The edge of a β-sheet poses a double chemical problem: its exposed backbone needs hydrogen-bond partners, while the side chains around it, some nonpolar and some charged, need compatible neighbours. Here that edge belonged to an OmpA-like domain-containing protein from Alphaproteobacteria, and the binder was an 81-residue minibinder. All structures and outcomes below came from computational prediction, not from an assay.

Target sequence: MAAILKQVSSTIPDDVSWVLRVDGHTDNTPLSGNGPFSDNWQLSQARALAVVKHLIRKQGVEPSHLAANGFGQYQPIRSGREDADLAINRRIELFITPK

Starting binder: SDDNLRAIREILDDGGDRRVEAIFEVDDDDGDVVRRYTAEAFRRGDDAVLRLTDEDGDSIELVARKPHRRALVEIVYRLIQ

Initially, the binder's fourth strand paired with target I92, L94 and I96, and its second helix lay against the target's N-terminal helix. Each variant was compared with its parent, the best design up to that point.

## Variant 1: positions 44 and 64

The mutations were R to Q at position 44, which had formed a salt bridge with target E93, and A to Q at position 64, which had touched target I96. Recognition of the target was predicted to deteriorate, and the parent was kept. No reliable complex emerged. Lost charge pairing or crowding near I96 could have been responsible.

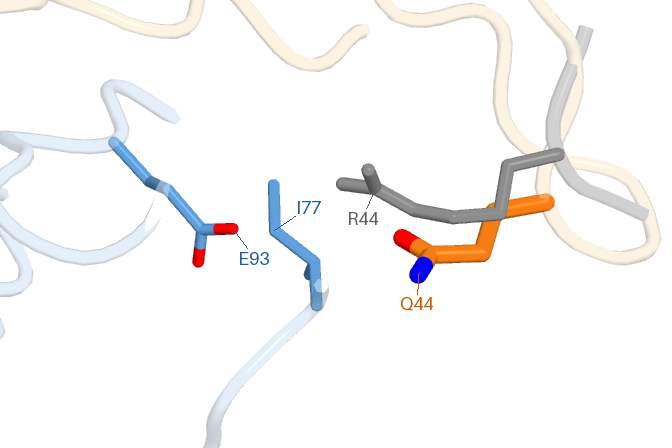
R to Q at binder position 44 near target I77 and E93, with the old side chain gray, the new one orange and target residues blue. Only one of the repeated predictions is pictured each time, with dashes for its possible hydrogen bonds; only those that persist from model to model count as bonds in the text.

## Variant 2: position 61

E to F at position 61 replaced a fourth-strand residue that hydrogen-bonded through its backbone to target I92 and L94 and lay against the like-charged target E93. Predicted affinity rose, and this variant became the parent. F61 preserved the strand pairing and contacted target I77, I88, R91 and E93. The ring probably relieved repulsion while covering nonpolar surface, including the aliphatic stems of the charged residues.

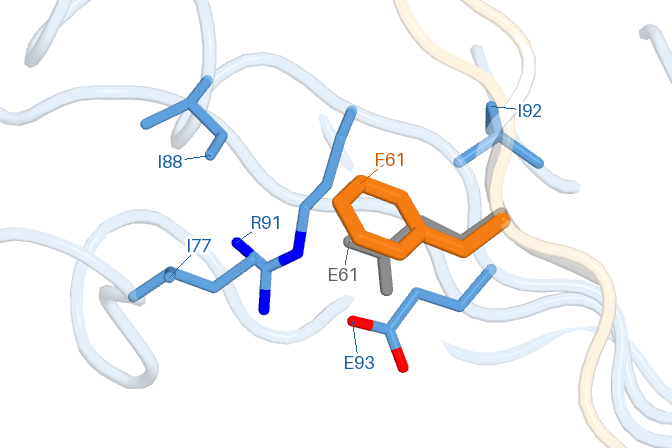
E to F at binder position 61, with target I77, I88, R91, I92 and E93.

## Variant 3: position 59

S to L at position 59 altered a fourth-strand residue that only grazed target R91 and I92 in the parent. The mutation was predicted to be detrimental to binding and was discarded. L59 reached target I88, but binder R51 and F61 lost that residue, and binder I60 lost target I92. The larger side chain apparently disrupted more packing than it supplied.

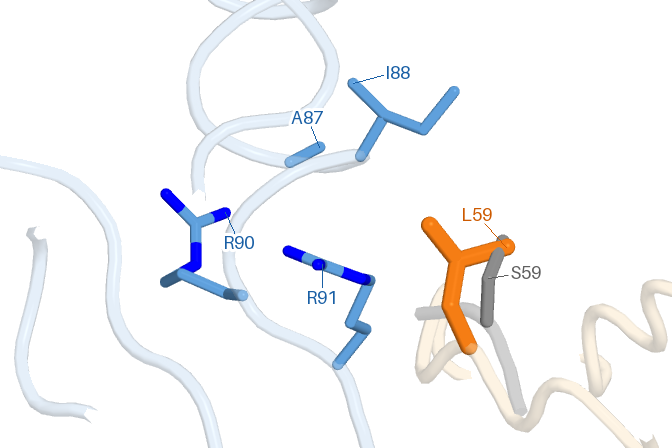
S to L at binder position 59, with target A87, I88, R90 and R91.

## Variant 4: positions 61 and 64

F to P at position 61 removed the ring lying over target I77, I88, R91 and E93, and A to S at position 64 added a hydroxyl beside target I96. In silico, affinity declined sharply relative to the parent, which was retained. The complex could not be placed with confidence. Proline lacks the amide hydrogen needed for strand pairing, making it the likelier cause, although serine was not tested alone.

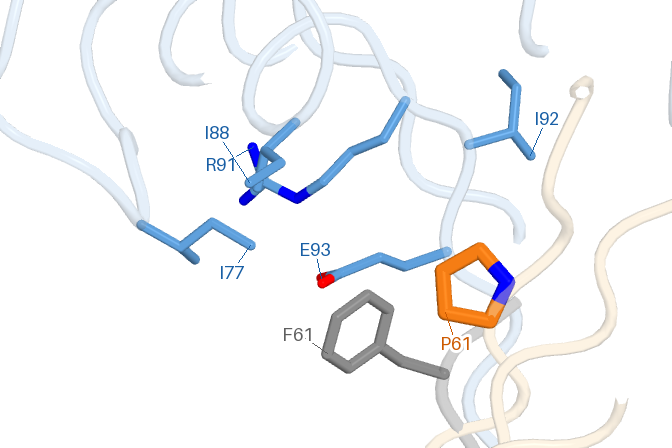
F to P at binder position 61, with target I77, I88, R91, I92 and E93.

## Variant 5: positions 51 and 75

R to A at position 51 shortened a third-strand residue touching target I88, and I to L at position 75 reshaped a helical residue touching target Q7, V8 and T11. Affinity was estimated to be lower than the parent's, so neither was kept. A51 made no persistent contact and L75 lost T11. Binder R78 also lost its contact with target Q7 and its hydrogen bond to the target S10 backbone. Poorer packing at either site could have contributed.

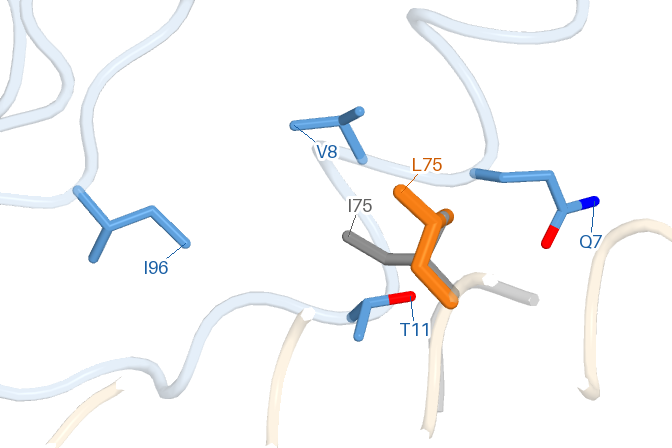
I to L at binder position 75, with target Q7, V8, T11 and I96.

## Variant 6: positions 61 and 78

F to E at position 61 restored the acid beside target E93. R to L at position 78 removed a helical side chain that touched target Q7 and hydrogen-bonded to target S10 and T11. The variant was modelled as a far weaker binder and was dropped. No dependable binding geometry was found. Renewed repulsion and leucine's inability to form side-chain hydrogen bonds were both plausible causes.

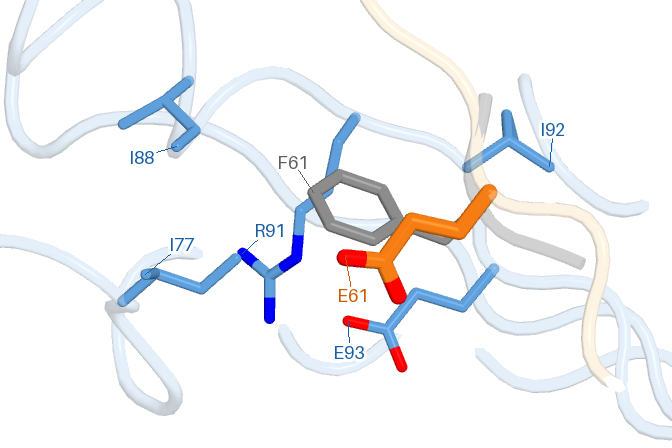
F to E at binder position 61, overlaid on the parent's pose, with target I77, I88, R91, I92 and E93.

## Variant 7: positions 68 and 71

Two second-helix residues were mutated: H to F at position 68, which had touched target I96, and A to T at position 71, which had only brushed target T11 and I96. Recognition was predicted to improve, and this variant became the parent. F68 contacted target P13, V16, I96, T97 and P98, and T71 met target T11 and I12, although binder R78 lost a hydrogen bond to target S10. Fuller coverage of this largely nonpolar patch probably helped, but the two contributions were not separated.

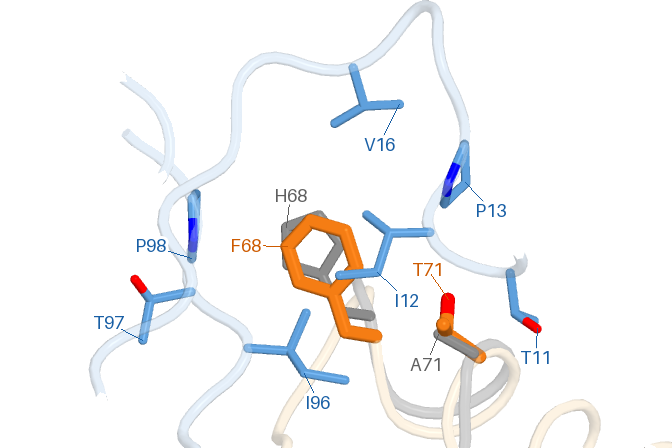
H to F at binder position 68 and A to T at position 71, with target T11, I12, P13, V16, I96, T97 and P98.

## Variant 8: positions 62 and 74

L to A at position 62 truncated a strand residue contacting target I4, V8 and L94, and E to A at position 74 truncated a helical residue contacting target T11. Predicted affinity fell steeply, and the parent stood. The binder shifted, leaving A62 against only L94 and A74 against V8. Binder Y37 lost target M1 and I4, and the salt bridge from binder R44 to target E93 broke. Removing leucine from the hydrophobic centre was the likelier trigger.

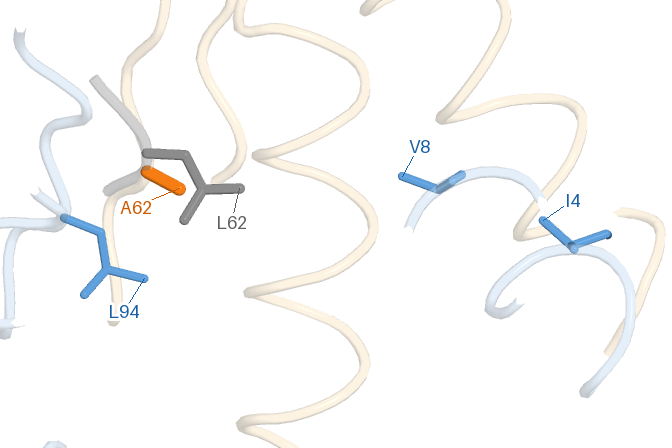
L to A at binder position 62, with target I4, V8 and L94.

## Variant 9: positions 13 and 47

D to E at position 13 lengthened a first-helix residue with no stable target contact, and D to E at position 47 lengthened a third-strand residue that skimmed target F95. The pair was predicted to be beneficial for binding and was carried forward. Neither glutamate gained a contact, although binder V26 now touched target A3 and binder D28 hydrogen-bonded to the target M1 backbone. Contacts at the mutated sites did not explain the gain.

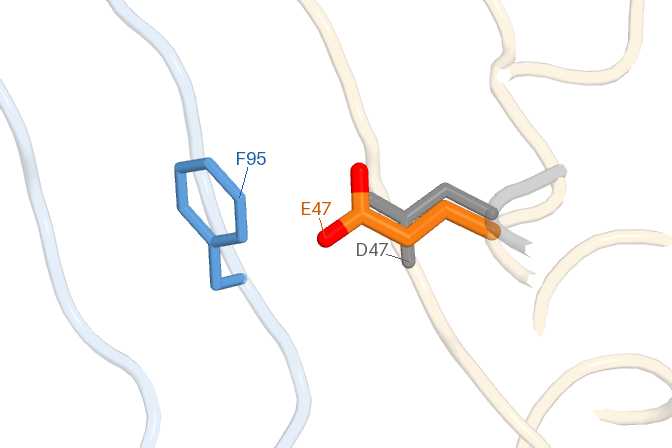
D to E at binder position 47, with target F95.

## Variant 10: positions 68 and 72

F to W at position 68 enlarged the ring on the patch around target P13, V16 and P98, and L to Y at position 72 replaced a helical residue only marginally near target I96. Computed affinity declined greatly, and both were discarded. W68 retained only V16 and I96, while Y72 touched I96 and hydrogen-bonded to the target L94 backbone. Backbone pairing between binder V63 and target I96 disappeared, as did the hydrogen bonds from binder D28 to target M1 and A3. The added bulk may have wedged the strands apart.

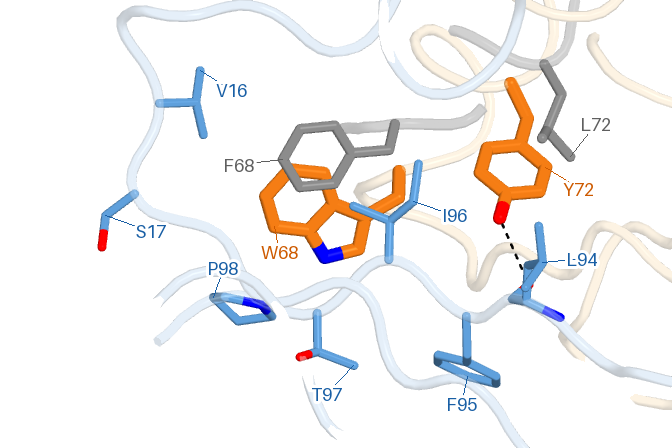
F to W at binder position 68 and L to Y at position 72, with target V16, S17 and L94 to P98.

## Variant 11: positions 61 and 71

F to E at position 61 replaced the ring contacting target I77, R91 and E93, and T to W at position 71 replaced a small residue against target T11 and I12. Estimated affinity was far below that of the parent, which was kept. E61 maintained strand pairing but again faced the like-charged E93, and W71 exchanged T11 for target P13. Binder V26 and D28 also lost interactions with the target's N-terminus. Variant 2 implicated the glutamate; tryptophan's share remained unknown.

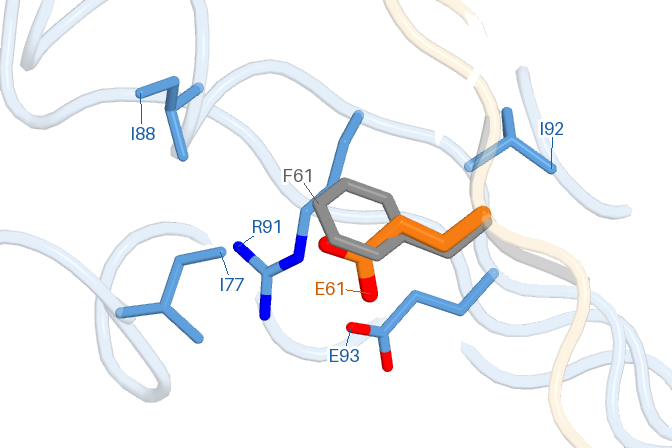
F to E at binder position 61, with target I77, I88, R91, I92 and E93.

## Variant 12: position 61

F to K at position 61 put a positive charge where the ring had touched target I77, R91 and E93. The variant was predicted to be a much weaker binder and was set aside. K61 kept the backbone pairing and formed a salt bridge with E93, but it lost I77 and lay near the positive R91, while binder R44 lost its own bridge to E93. With opposite target charges side by side, either charge at position 61 probably met repulsion that a neutral ring avoided.

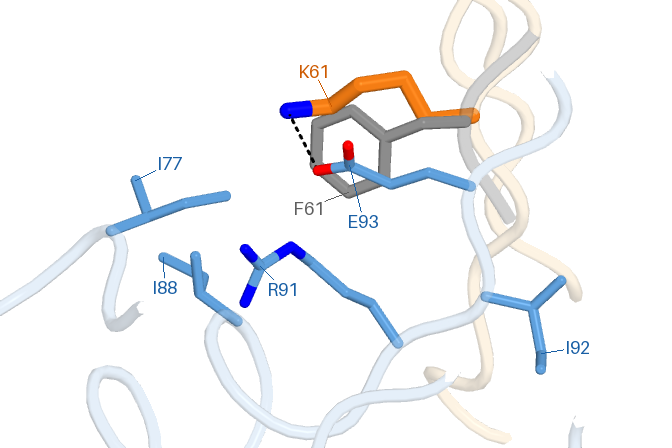
F to K at binder position 61, with target I77, I88, R91, I92 and E93.

## Variant 13: positions 10 and 66

E to R at position 10, in the first helix, and K to R at position 66, in a loop, changed residues without persistent target contacts. Recognition was predicted to continue essentially unaltered, and the parent remained. Neither arginine engaged the target, which probably explained the tolerance.

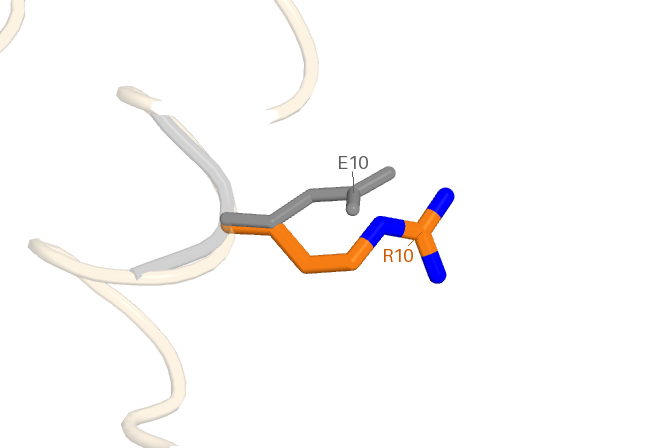
E to R at binder position 10, with no target residue close enough to draw.

## Variant 14: positions 10 and 38

E to R at position 10 was next combined with T to S at position 38, a second-strand residue that also lacked stable target contact. Modelled affinity held steady, and neither was adopted. Both new residues stayed clear of the target, again suggesting that charge at position 10 mattered little.

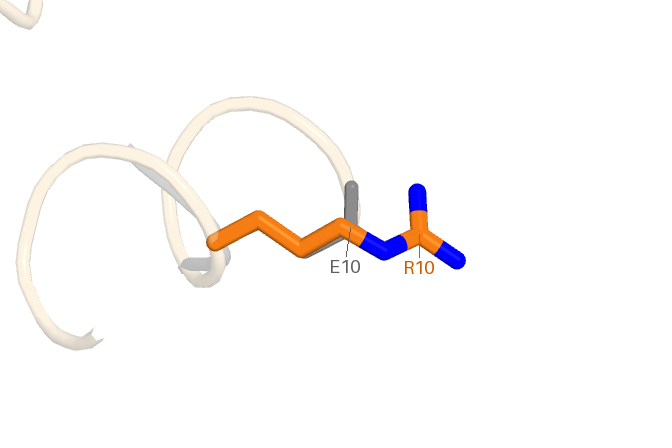
E to R at binder position 10, with no target residue within drawing range.

## Variant 15: positions 28 and 74

D to I at position 28 removed a first-strand residue hydrogen-bonded to the backbone of target M1 and A3, and E to K at position 74 reversed a charge beside target T11. The pair was predicted to be roughly neutral for binding, leaving the parent in place. I28 touched target I4, and K74 still touched T11. Binder D30 now hydrogen-bonded to the backbone of target M1, A2 and A3, apparently compensating for the missing aspartate.

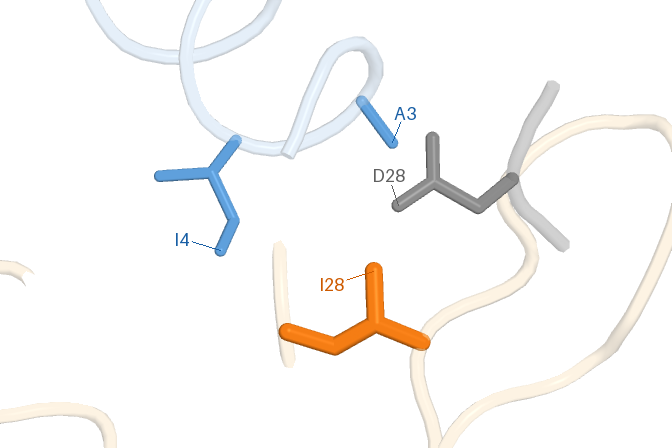
D to I at binder position 28, with the parent overlaid on the new pose beside target A3 and I4.

## Variant 16: positions 61 and 79

F to W at position 61 enlarged the ring over target I77, R91 and E93, and L to V at position 79 shortened a helical residue touching target I4 and Q7. In silico, affinity declined relative to the parent, which was retained. W61 kept the ring's contacts and added target I88, whereas V79 and binder I60 both lost I4. Thinner packing around I4 was a plausible cause, though tryptophan's effect was not isolated.

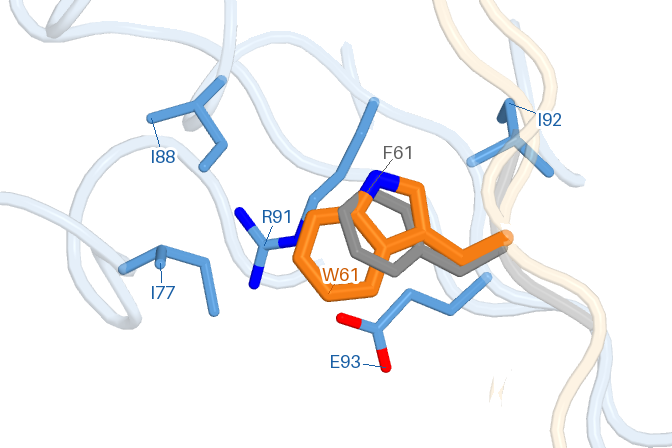
F to W at binder position 61, with target I77, I88, R91, I92 and E93.

## Variant 17: position 79

L to F at position 79 introduced a ring where leucine had met target I4 and Q7. Affinity was estimated to be lower than the parent's, and the mutation was not kept. F79 touched the same residues and binder T71 gained target I96, so the contacts did not account for the decline. Leucine's shape may simply have fitted better.

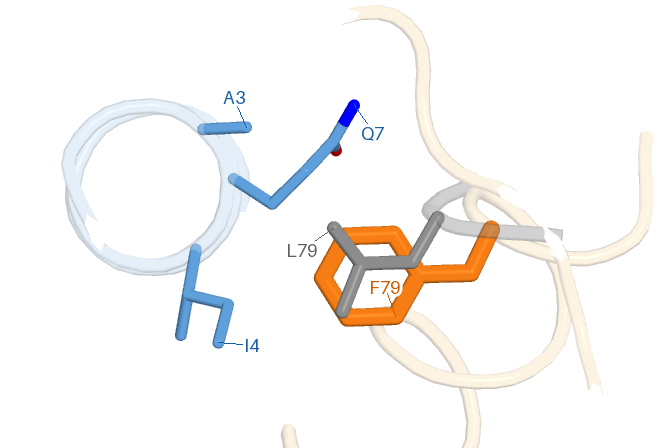
L to F at binder position 79, with target A3, I4 and Q7.

## The resulting design

The best design was variant 9, which carried E to F at position 61, H to F at position 68, A to T at position 71, and D to E at positions 13 and 47. It had a confidently modelled interface and was predicted to bind far better than the starting design.

Final binder: SDDNLRAIREILEDGGDRRVEAIFEVDDDDGDVVRRYTAEAFRRGDEAVLRLTDEDGDSIFLVARKPFRRTLVEIVYRLIQ

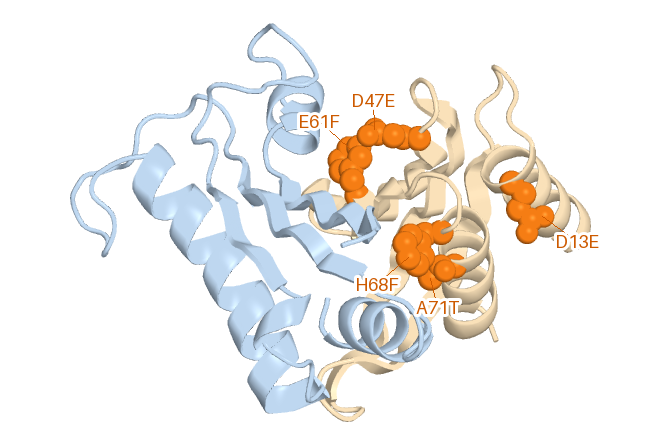
The final complex, with the target pale blue, the binder pale orange and side chains differing from the start as orange spheres.

## What the predictions favored

The predictions favored a binder strand, positions 59 to 63, paired with target I92, L94 and I96. Its best-supported side-chain preference was a neutral aromatic ring at position 61, spanning target I77, R91 and E93, with a small residue at position 59. Aliphatic binder residues I60, L62, I75 and L79 covered the surface around target I4, V8 and L94, while F68 and T71, favored as a pair, covered the patch from target T11 to V16 and I96 to P98.

At the polar rim, the favored design placed binder R44 against target E93, R78 beside target S10 and T11, and an aspartate at the target's N-terminus, although none was tested alone. The predictions argued against charge at position 61, leucine at 59 and phenylalanine at 79. With less certainty, because the mutations came in pairs, they also disfavored proline in the pairing strand, truncation at 62 or 79, and bulkier rings at 68 and 72.